# Side-chain changes in a minibinder against a DksA/TraR zinc finger protein

The binder covers a patch built around one short helix of its target, a bacterial DksA/TraR C4-type zinc finger domain-containing protein. The helix presents a histidine, arginines and an alanine, with an isoleucine, a glutamate and a methionine nearby, so charged and nonpolar groups lie close together. All structures and binding effects described here are inferred by computation, and none has been measured.

Target sequence: MDSLAREARDALVQRGERLRSRARPPPSVPEPGSLLSEAERQELLDIDAALQRIAGGQFGRCERCGGAMGRHRLRAIPEARYCMTCATLGR

Starting binder, 93 residues: SALGRALRRARRLLERGPGYAPEIHRVIRRIERLFAADPRFDPELAQLAKELRLKHERMVAAGVTRGSHSHFAALAFRLLPLFEEELRPVEAQ

The starting binder meets this patch with helices 3 and 4 and the loop residue Asp42. Helix 3 lies against target Gly70 through Arg73 and Met84. Helix 4 meets target His72, Arg75, Ala76, Ile77 and Glu79, and passes near Arg15. Each design is made from, and compared with, the best one so far, called the baseline.

Design 1. Our calculations indicate that glutamine in place of Leu48 disfavors complex formation with the target. In the baseline, this helix 3 leucine rests against target His72 and Arg73, whereas the variant cannot be placed reliably on the target. A likely reason is that a polar amide gives up water to enter the interface and finds no suitable partner there. Leucine stays.

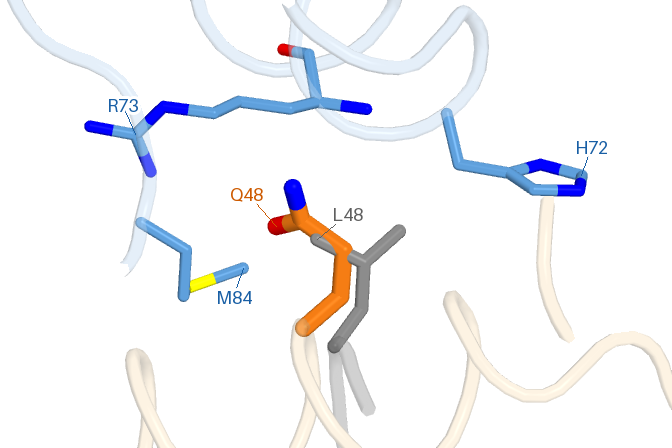
Glutamine (orange) in place of binder Leu48 (gray), with target His72, Arg73 and Met84 in blue. Throughout, dashed lines are the polar contacts of just the one model drawn; the discussion ignores those that don't recur across predictions.

Design 2. In the modelling, aspartate in place of Glu44 appears to be neutral. The glutamate, on helix 3, lies against target Gly70 and His72 and hydrogen bonds to the backbone of Arg71, His72 and Arg73. An acid suits the start of a helix, where backbone NH groups are exposed. The shorter aspartate keeps the charge but only the His72 contact, which suggests that the individual hydrogen bonds are dispensable. The baseline keeps glutamate.

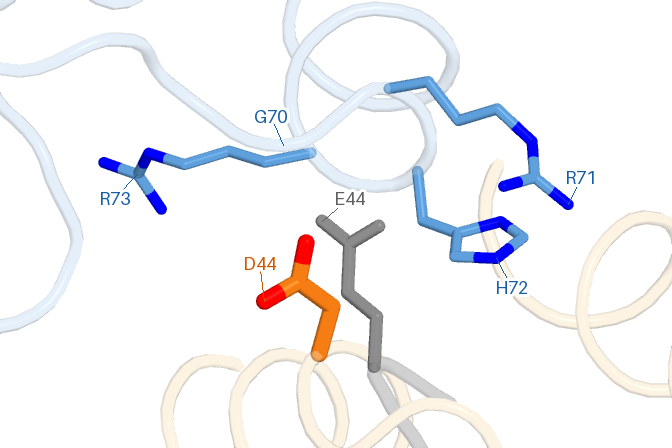
Aspartate in place of binder Glu44, with target Gly70, Arg71, His72 and Arg73.

Design 3. The variant with arginine in place of Glu44, set against the baseline, is predicted to be a weaker binder. No dependable bound structure emerges, so the arginine's contacts are unknown. A long, positive side chain is plausibly a poor match for the backbone that the glutamate engages, especially with target Arg71 and Arg73 alongside. The change is dropped.

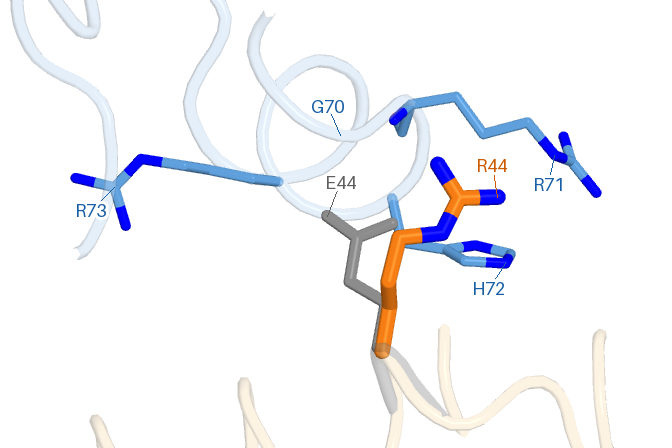
Arginine in place of binder Glu44, laid onto the earlier design's pose beside target Gly70 through Arg73.

Design 4. Incorporating tryptophan in place of Leu82 is expected to reduce affinity. The leucine sits on helix 4 and touches target His72, which binder Asp42, Glu44, Leu45, Leu48 and Glu86 also surround. The variant's position on the target is uncertain, but the bulky indole ring may simply lack room in this cluster. Leucine is retained.

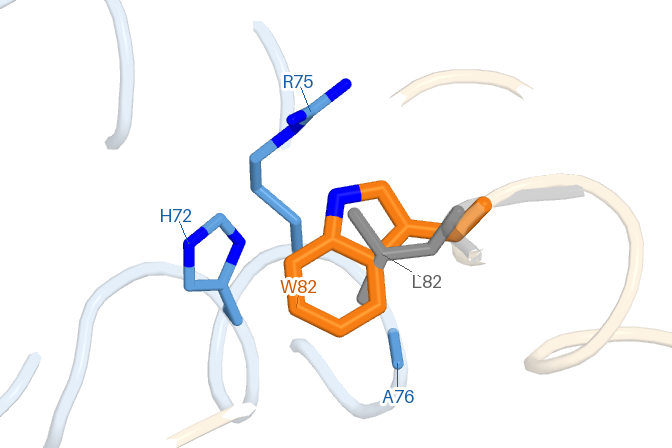
Tryptophan in place of binder Leu82, overlaid on the earlier design's pose with target His72, Arg75 and Ala76.

Design 5. Relative to the baseline, leucine in place of Gln47 together with valine in place of Leu79 raises predicted affinity. Both positions loosen their own contacts: Leu47 on helix 3 now only grazes target Met84, and Val79 on helix 4 only grazes target Ala76. Elsewhere, binder Glu51 gains packing against target Arg73, binder His71 against target Ala39, and binder Arg78 against target Arg15, while binder Leu82 leaves target His72. The pair may let the helices settle differently, though neither change can be credited alone. Both carry forward in the new baseline.

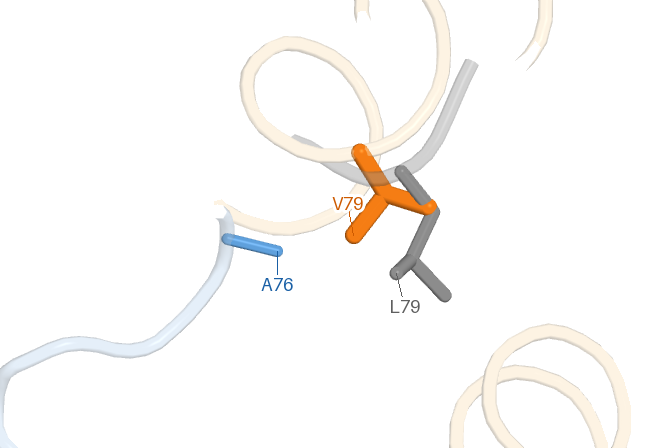
Valine in place of binder Leu79, with target Ala76.

Design 6. Calculations indicate that aspartate in place of Arg78 strongly disfavors complex formation. This helix 4 arginine forms a salt bridge with target Glu79, hydrogen bonds to the backbone of Ala76, and lies against Arg15 despite their like charges. The variant yields no trustworthy complex. Aspartate is probably too short to fill the same space, and it would turn a negative charge toward target Glu79. Arginine stays.

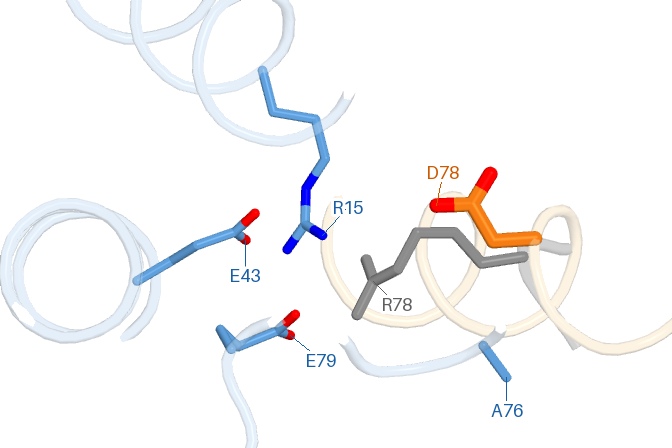
Aspartate in place of binder Arg78, with target Arg15, Glu43, Ala76 and Glu79.

Design 7. As modelled, lysine in place of Leu48 appears to compromise binding severely. In the current baseline the leucine nestles among target His72, Arg73 and Ala76, and with lysine the binding arrangement is unresolved. Burying a positive charge beside target Arg73 is likely to be costly. Taken with the glutamine result, this points to a need for a nonpolar side chain, and leucine remains.

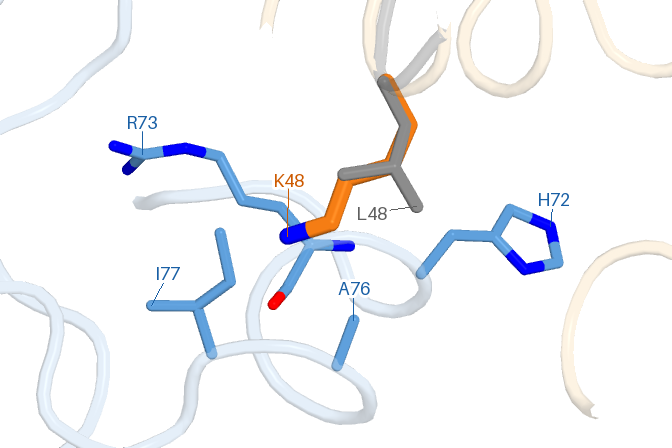
Lysine in place of binder Leu48, laid onto the earlier design's pose with target His72, Arg73, Ala76 and Ile77.

Design 8. The variant with methionine in place of Glu44 is computed to be a much weaker binder than the baseline. It cannot be positioned on the target with any certainty. Methionine has roughly the reach of glutamate but lacks its charge and accepts hydrogen bonds poorly. Filling the space next to the backbone of target Arg71 through Arg73 therefore seems insufficient, and the change is set aside.

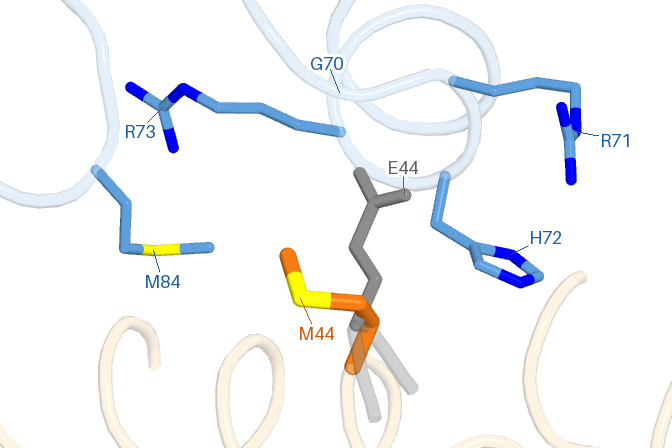
Methionine in place of binder Glu44, with target Gly70 through Arg73 and Met84.

Design 9. Incorporating lysine in place of Glu85 is expected to leave affinity about the same. The glutamate, late in helix 4, forms a salt bridge with target Arg75, while the lysine makes no lasting contact. The bridge seems to contribute little, perhaps because water competes for it and a flexible lysine can turn away. The baseline is unchanged.

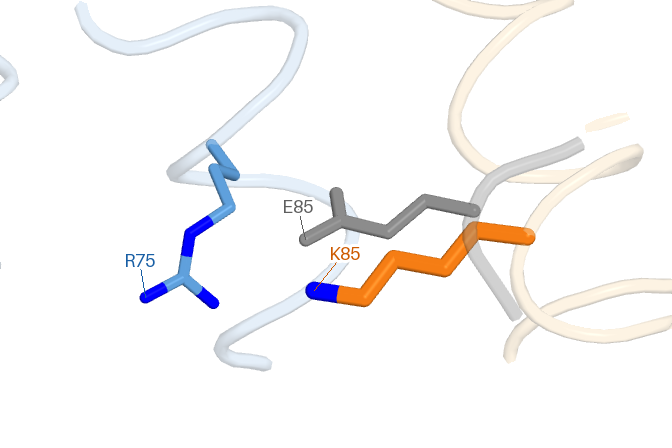
Lysine in place of binder Glu85, with target Arg75.

Design 10. Against the baseline, methionine in place of Arg78 sharply lowers predicted affinity. The modelling settles on no reliable complex. Methionine preserves a long nonpolar stem, but it can neither pair with target Glu79 nor donate a hydrogen bond to the backbone of target Ala76. Those interactions apparently outweigh any relief from removing a positive charge near target Arg15. Arginine is kept.

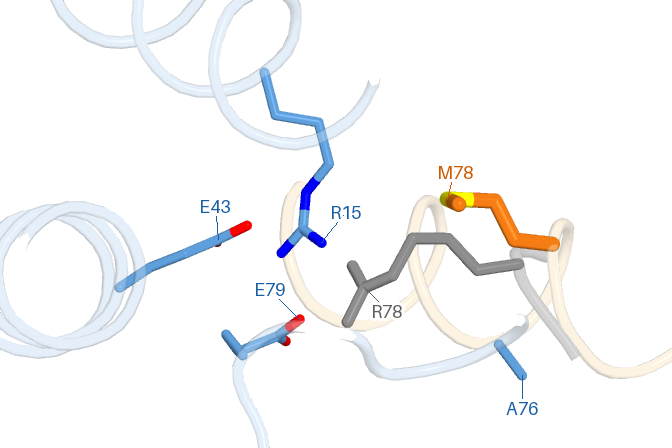
Methionine in place of binder Arg78, with target Arg15, Glu43, Ala76 and Glu79.

Design 11. Our calculations indicate that histidine in place of Glu51 disfavors complex formation. The helix 3 glutamate touches target Arg73 and Met84 and forms a salt bridge with Arg73, whereas histidine keeps only the Met84 contact. Binder Leu48 also loses touch with target Arg73, and binder Glu44 loses its hydrogen bonds to the backbone of target Arg71 and His72. A mostly neutral histidine probably cannot hold Arg73 against the binder as the acid does. Glutamate stays.

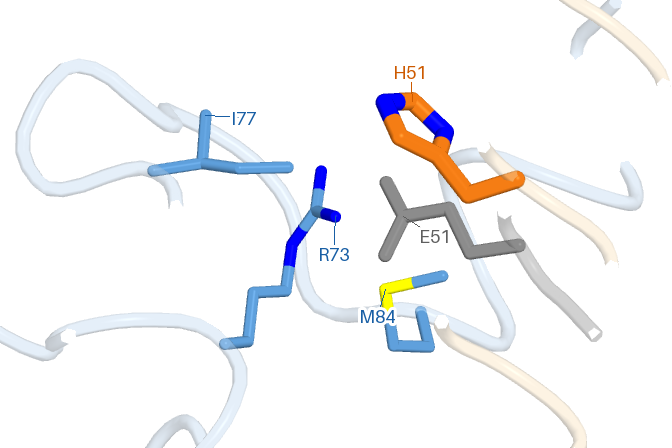
Histidine in place of binder Glu51, with target Arg73, Ile77 and Met84.

Design 12. In the predictions, tyrosine in place of Leu47 combined with arginine in place of Glu86 appears to compromise binding. Tyrosine makes fuller contact with target Met84 than leucine does, and the helix 4 arginine touches target His72, as the glutamate does. Binder His71 gains contact with target Glu40, but binder Glu44 loses its bonds to the backbone of target Arg71 and His72, and binder Glu51 loses its packing against target Arg73. The larger ring, the added positive charge near a basic surface, or both could be responsible. Neither change is kept.

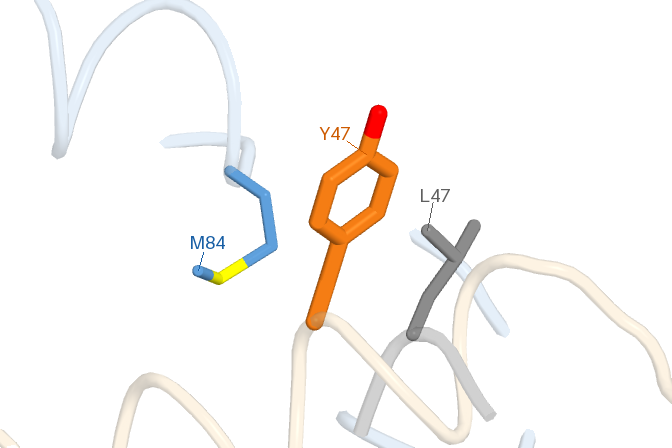
Tyrosine in place of binder Leu47, with target Met84.

Design 13. The variant with alanine in place of Glu44, set against the baseline, is a weaker predicted binder. Alanine only brushes target His72, giving up the Gly70 contact and the backbone hydrogen bonds, and binder Asp42 no longer rests against His72. Aspartate also lacks those bonds yet is tolerated, so negative charge at the start of the target helix best explains the results at this position. The change is dropped.

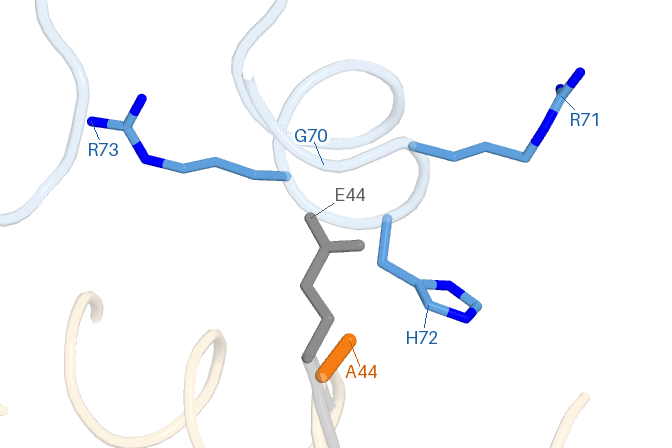
Alanine in place of binder Glu44, with target Gly70, Arg71, His72 and Arg73.

Design 14. Incorporating leucine in place of Asp42 and glutamate in place of Arg78 is expected to reduce affinity greatly. In the baseline, the loop aspartate touches and hydrogen bonds to target His72, while the arginine engages target Arg15, Ala76 and Glu79. The variant has no well-defined bound position. An acid facing target Glu79 is a plausible cause, in line with the other replacements of Arg78, but the effect of Leu42 cannot be separated out. Both changes are discarded.

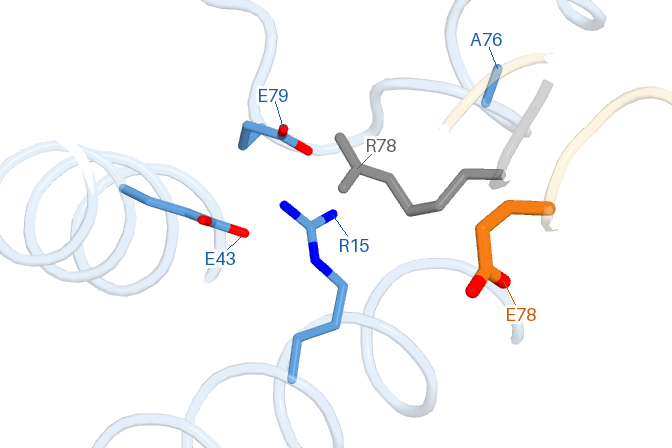
Glutamate in place of binder Arg78, overlaid on the earlier design's pose with target Arg15, Glu43, Ala76 and Glu79.

Design 15. Relative to the baseline, arginine in place of Gly67 raises computed affinity. The glycine, early in helix 4, has no consistent contact with the target. Arginine reaches out to form a salt bridge with target Glu40 and a hydrogen bond to the backbone of Leu35, although it also approaches the positive Arg22. Binder Glu44 loses its bonds to the backbone of target Arg71 and His72, and binder Glu51 its packing against target Arg73. The wider interface seems to more than cover these costs, and this design becomes the baseline.

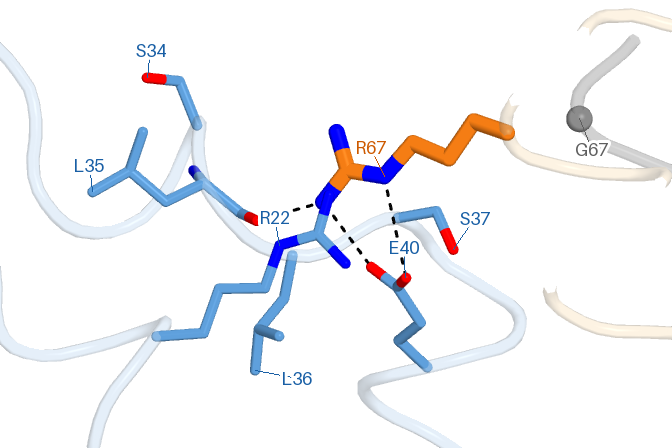
Arginine in place of binder Gly67, with target Arg22, Ser34 through Ser37, and Glu40.

Design 16. Calculations indicate that histidine in place of Pro81 is neutral toward complex formation. Neither residue holds a contact with the target from this helix 4 position. Binder Glu44 regains its bond to the backbone of target His72, while binder Glu51 loses a contact with target Ile77. Replacing a proline often steadies a helix, but no clear benefit is predicted here, and proline stays.

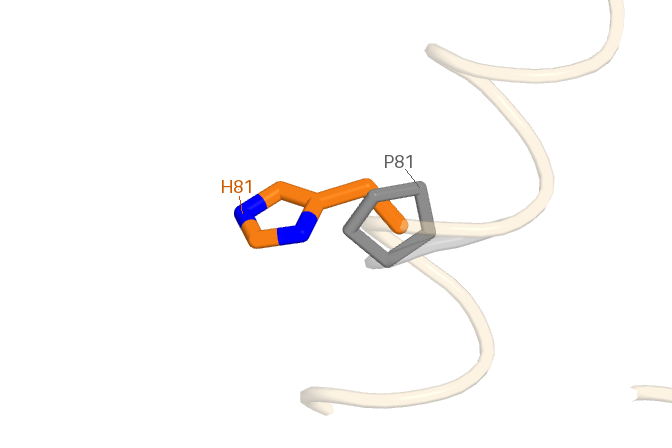
Histidine in place of binder Pro81, with no target residue near enough to be drawn.

Design 17. As modelled, valine in place of Leu82 appears to boost binding. In the current baseline the leucine lies against target His72 and Arg75, and valine keeps both contacts and adds Ala76. Binder Val79 now sits against target Ala76 too, binder Glu51 recovers its packing against target Arg73, and binder Glu44 its bond to the backbone of target His72. A smaller side chain may let helix 4 seat more closely, which also fits the poorer prediction for tryptophan. The change is kept.

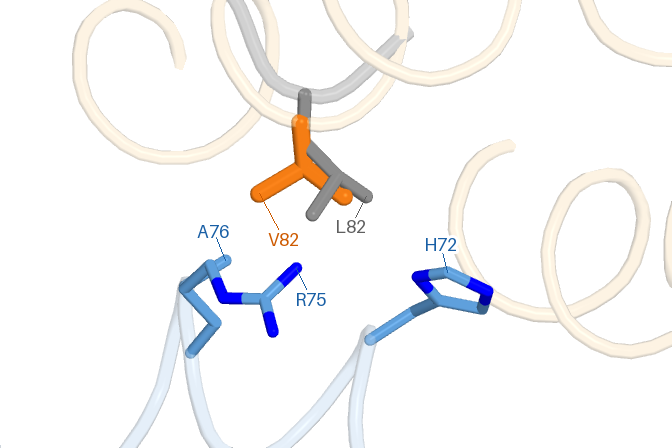
Valine in place of binder Leu82, with target His72, Arg75 and Ala76.

Design 17 is the best overall and is predicted to bind far better than the start. It carries leucine in place of Gln47, arginine in place of Gly67, and valine in place of both Leu79 and Leu82.

Final binder sequence: SALGRALRRARRLLERGPGYAPEIHRVIRRIERLFAADPRFDPELALLAKELRLKHERMVAAGVTRRSHSHFAALAFRVLPVFEEELRPVEAQ

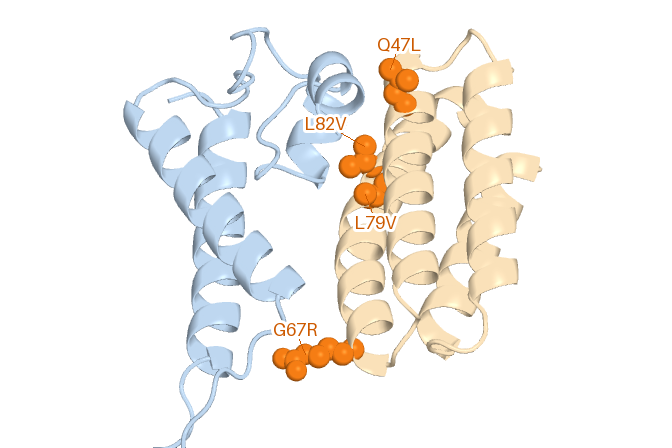
The whole final complex, with the target pale blue, the binder pale orange and the side chains that differ from the start as orange spheres.

Against this target, the predictions favor well-placed charges around a compact nonpolar center. On binder helix 3, they favor an acid at position 44, facing the start of the target helix, leucine at 48 against target Arg73, and glutamate at 51 to pair with that arginine. On helix 4, they favor arginine at 78, for target Glu79 and the Ala76 backbone, and arginine at 67, to extend the interface to target Glu40 and the Leu35 backbone. Valine suits position 82, where it meets target His72, Arg75 and Ala76. Leucine at 47 and valine at 79 are supported only as a pair, while positions 81 and 85 tolerate the replacements tried.

The predictions argue against replacing binder Arg78, removing the acid at 44 or 51, putting a polar or charged side chain at 48, or crowding position 82 with a large ring. They also disfavor tyrosine at 47 combined with arginine at 86.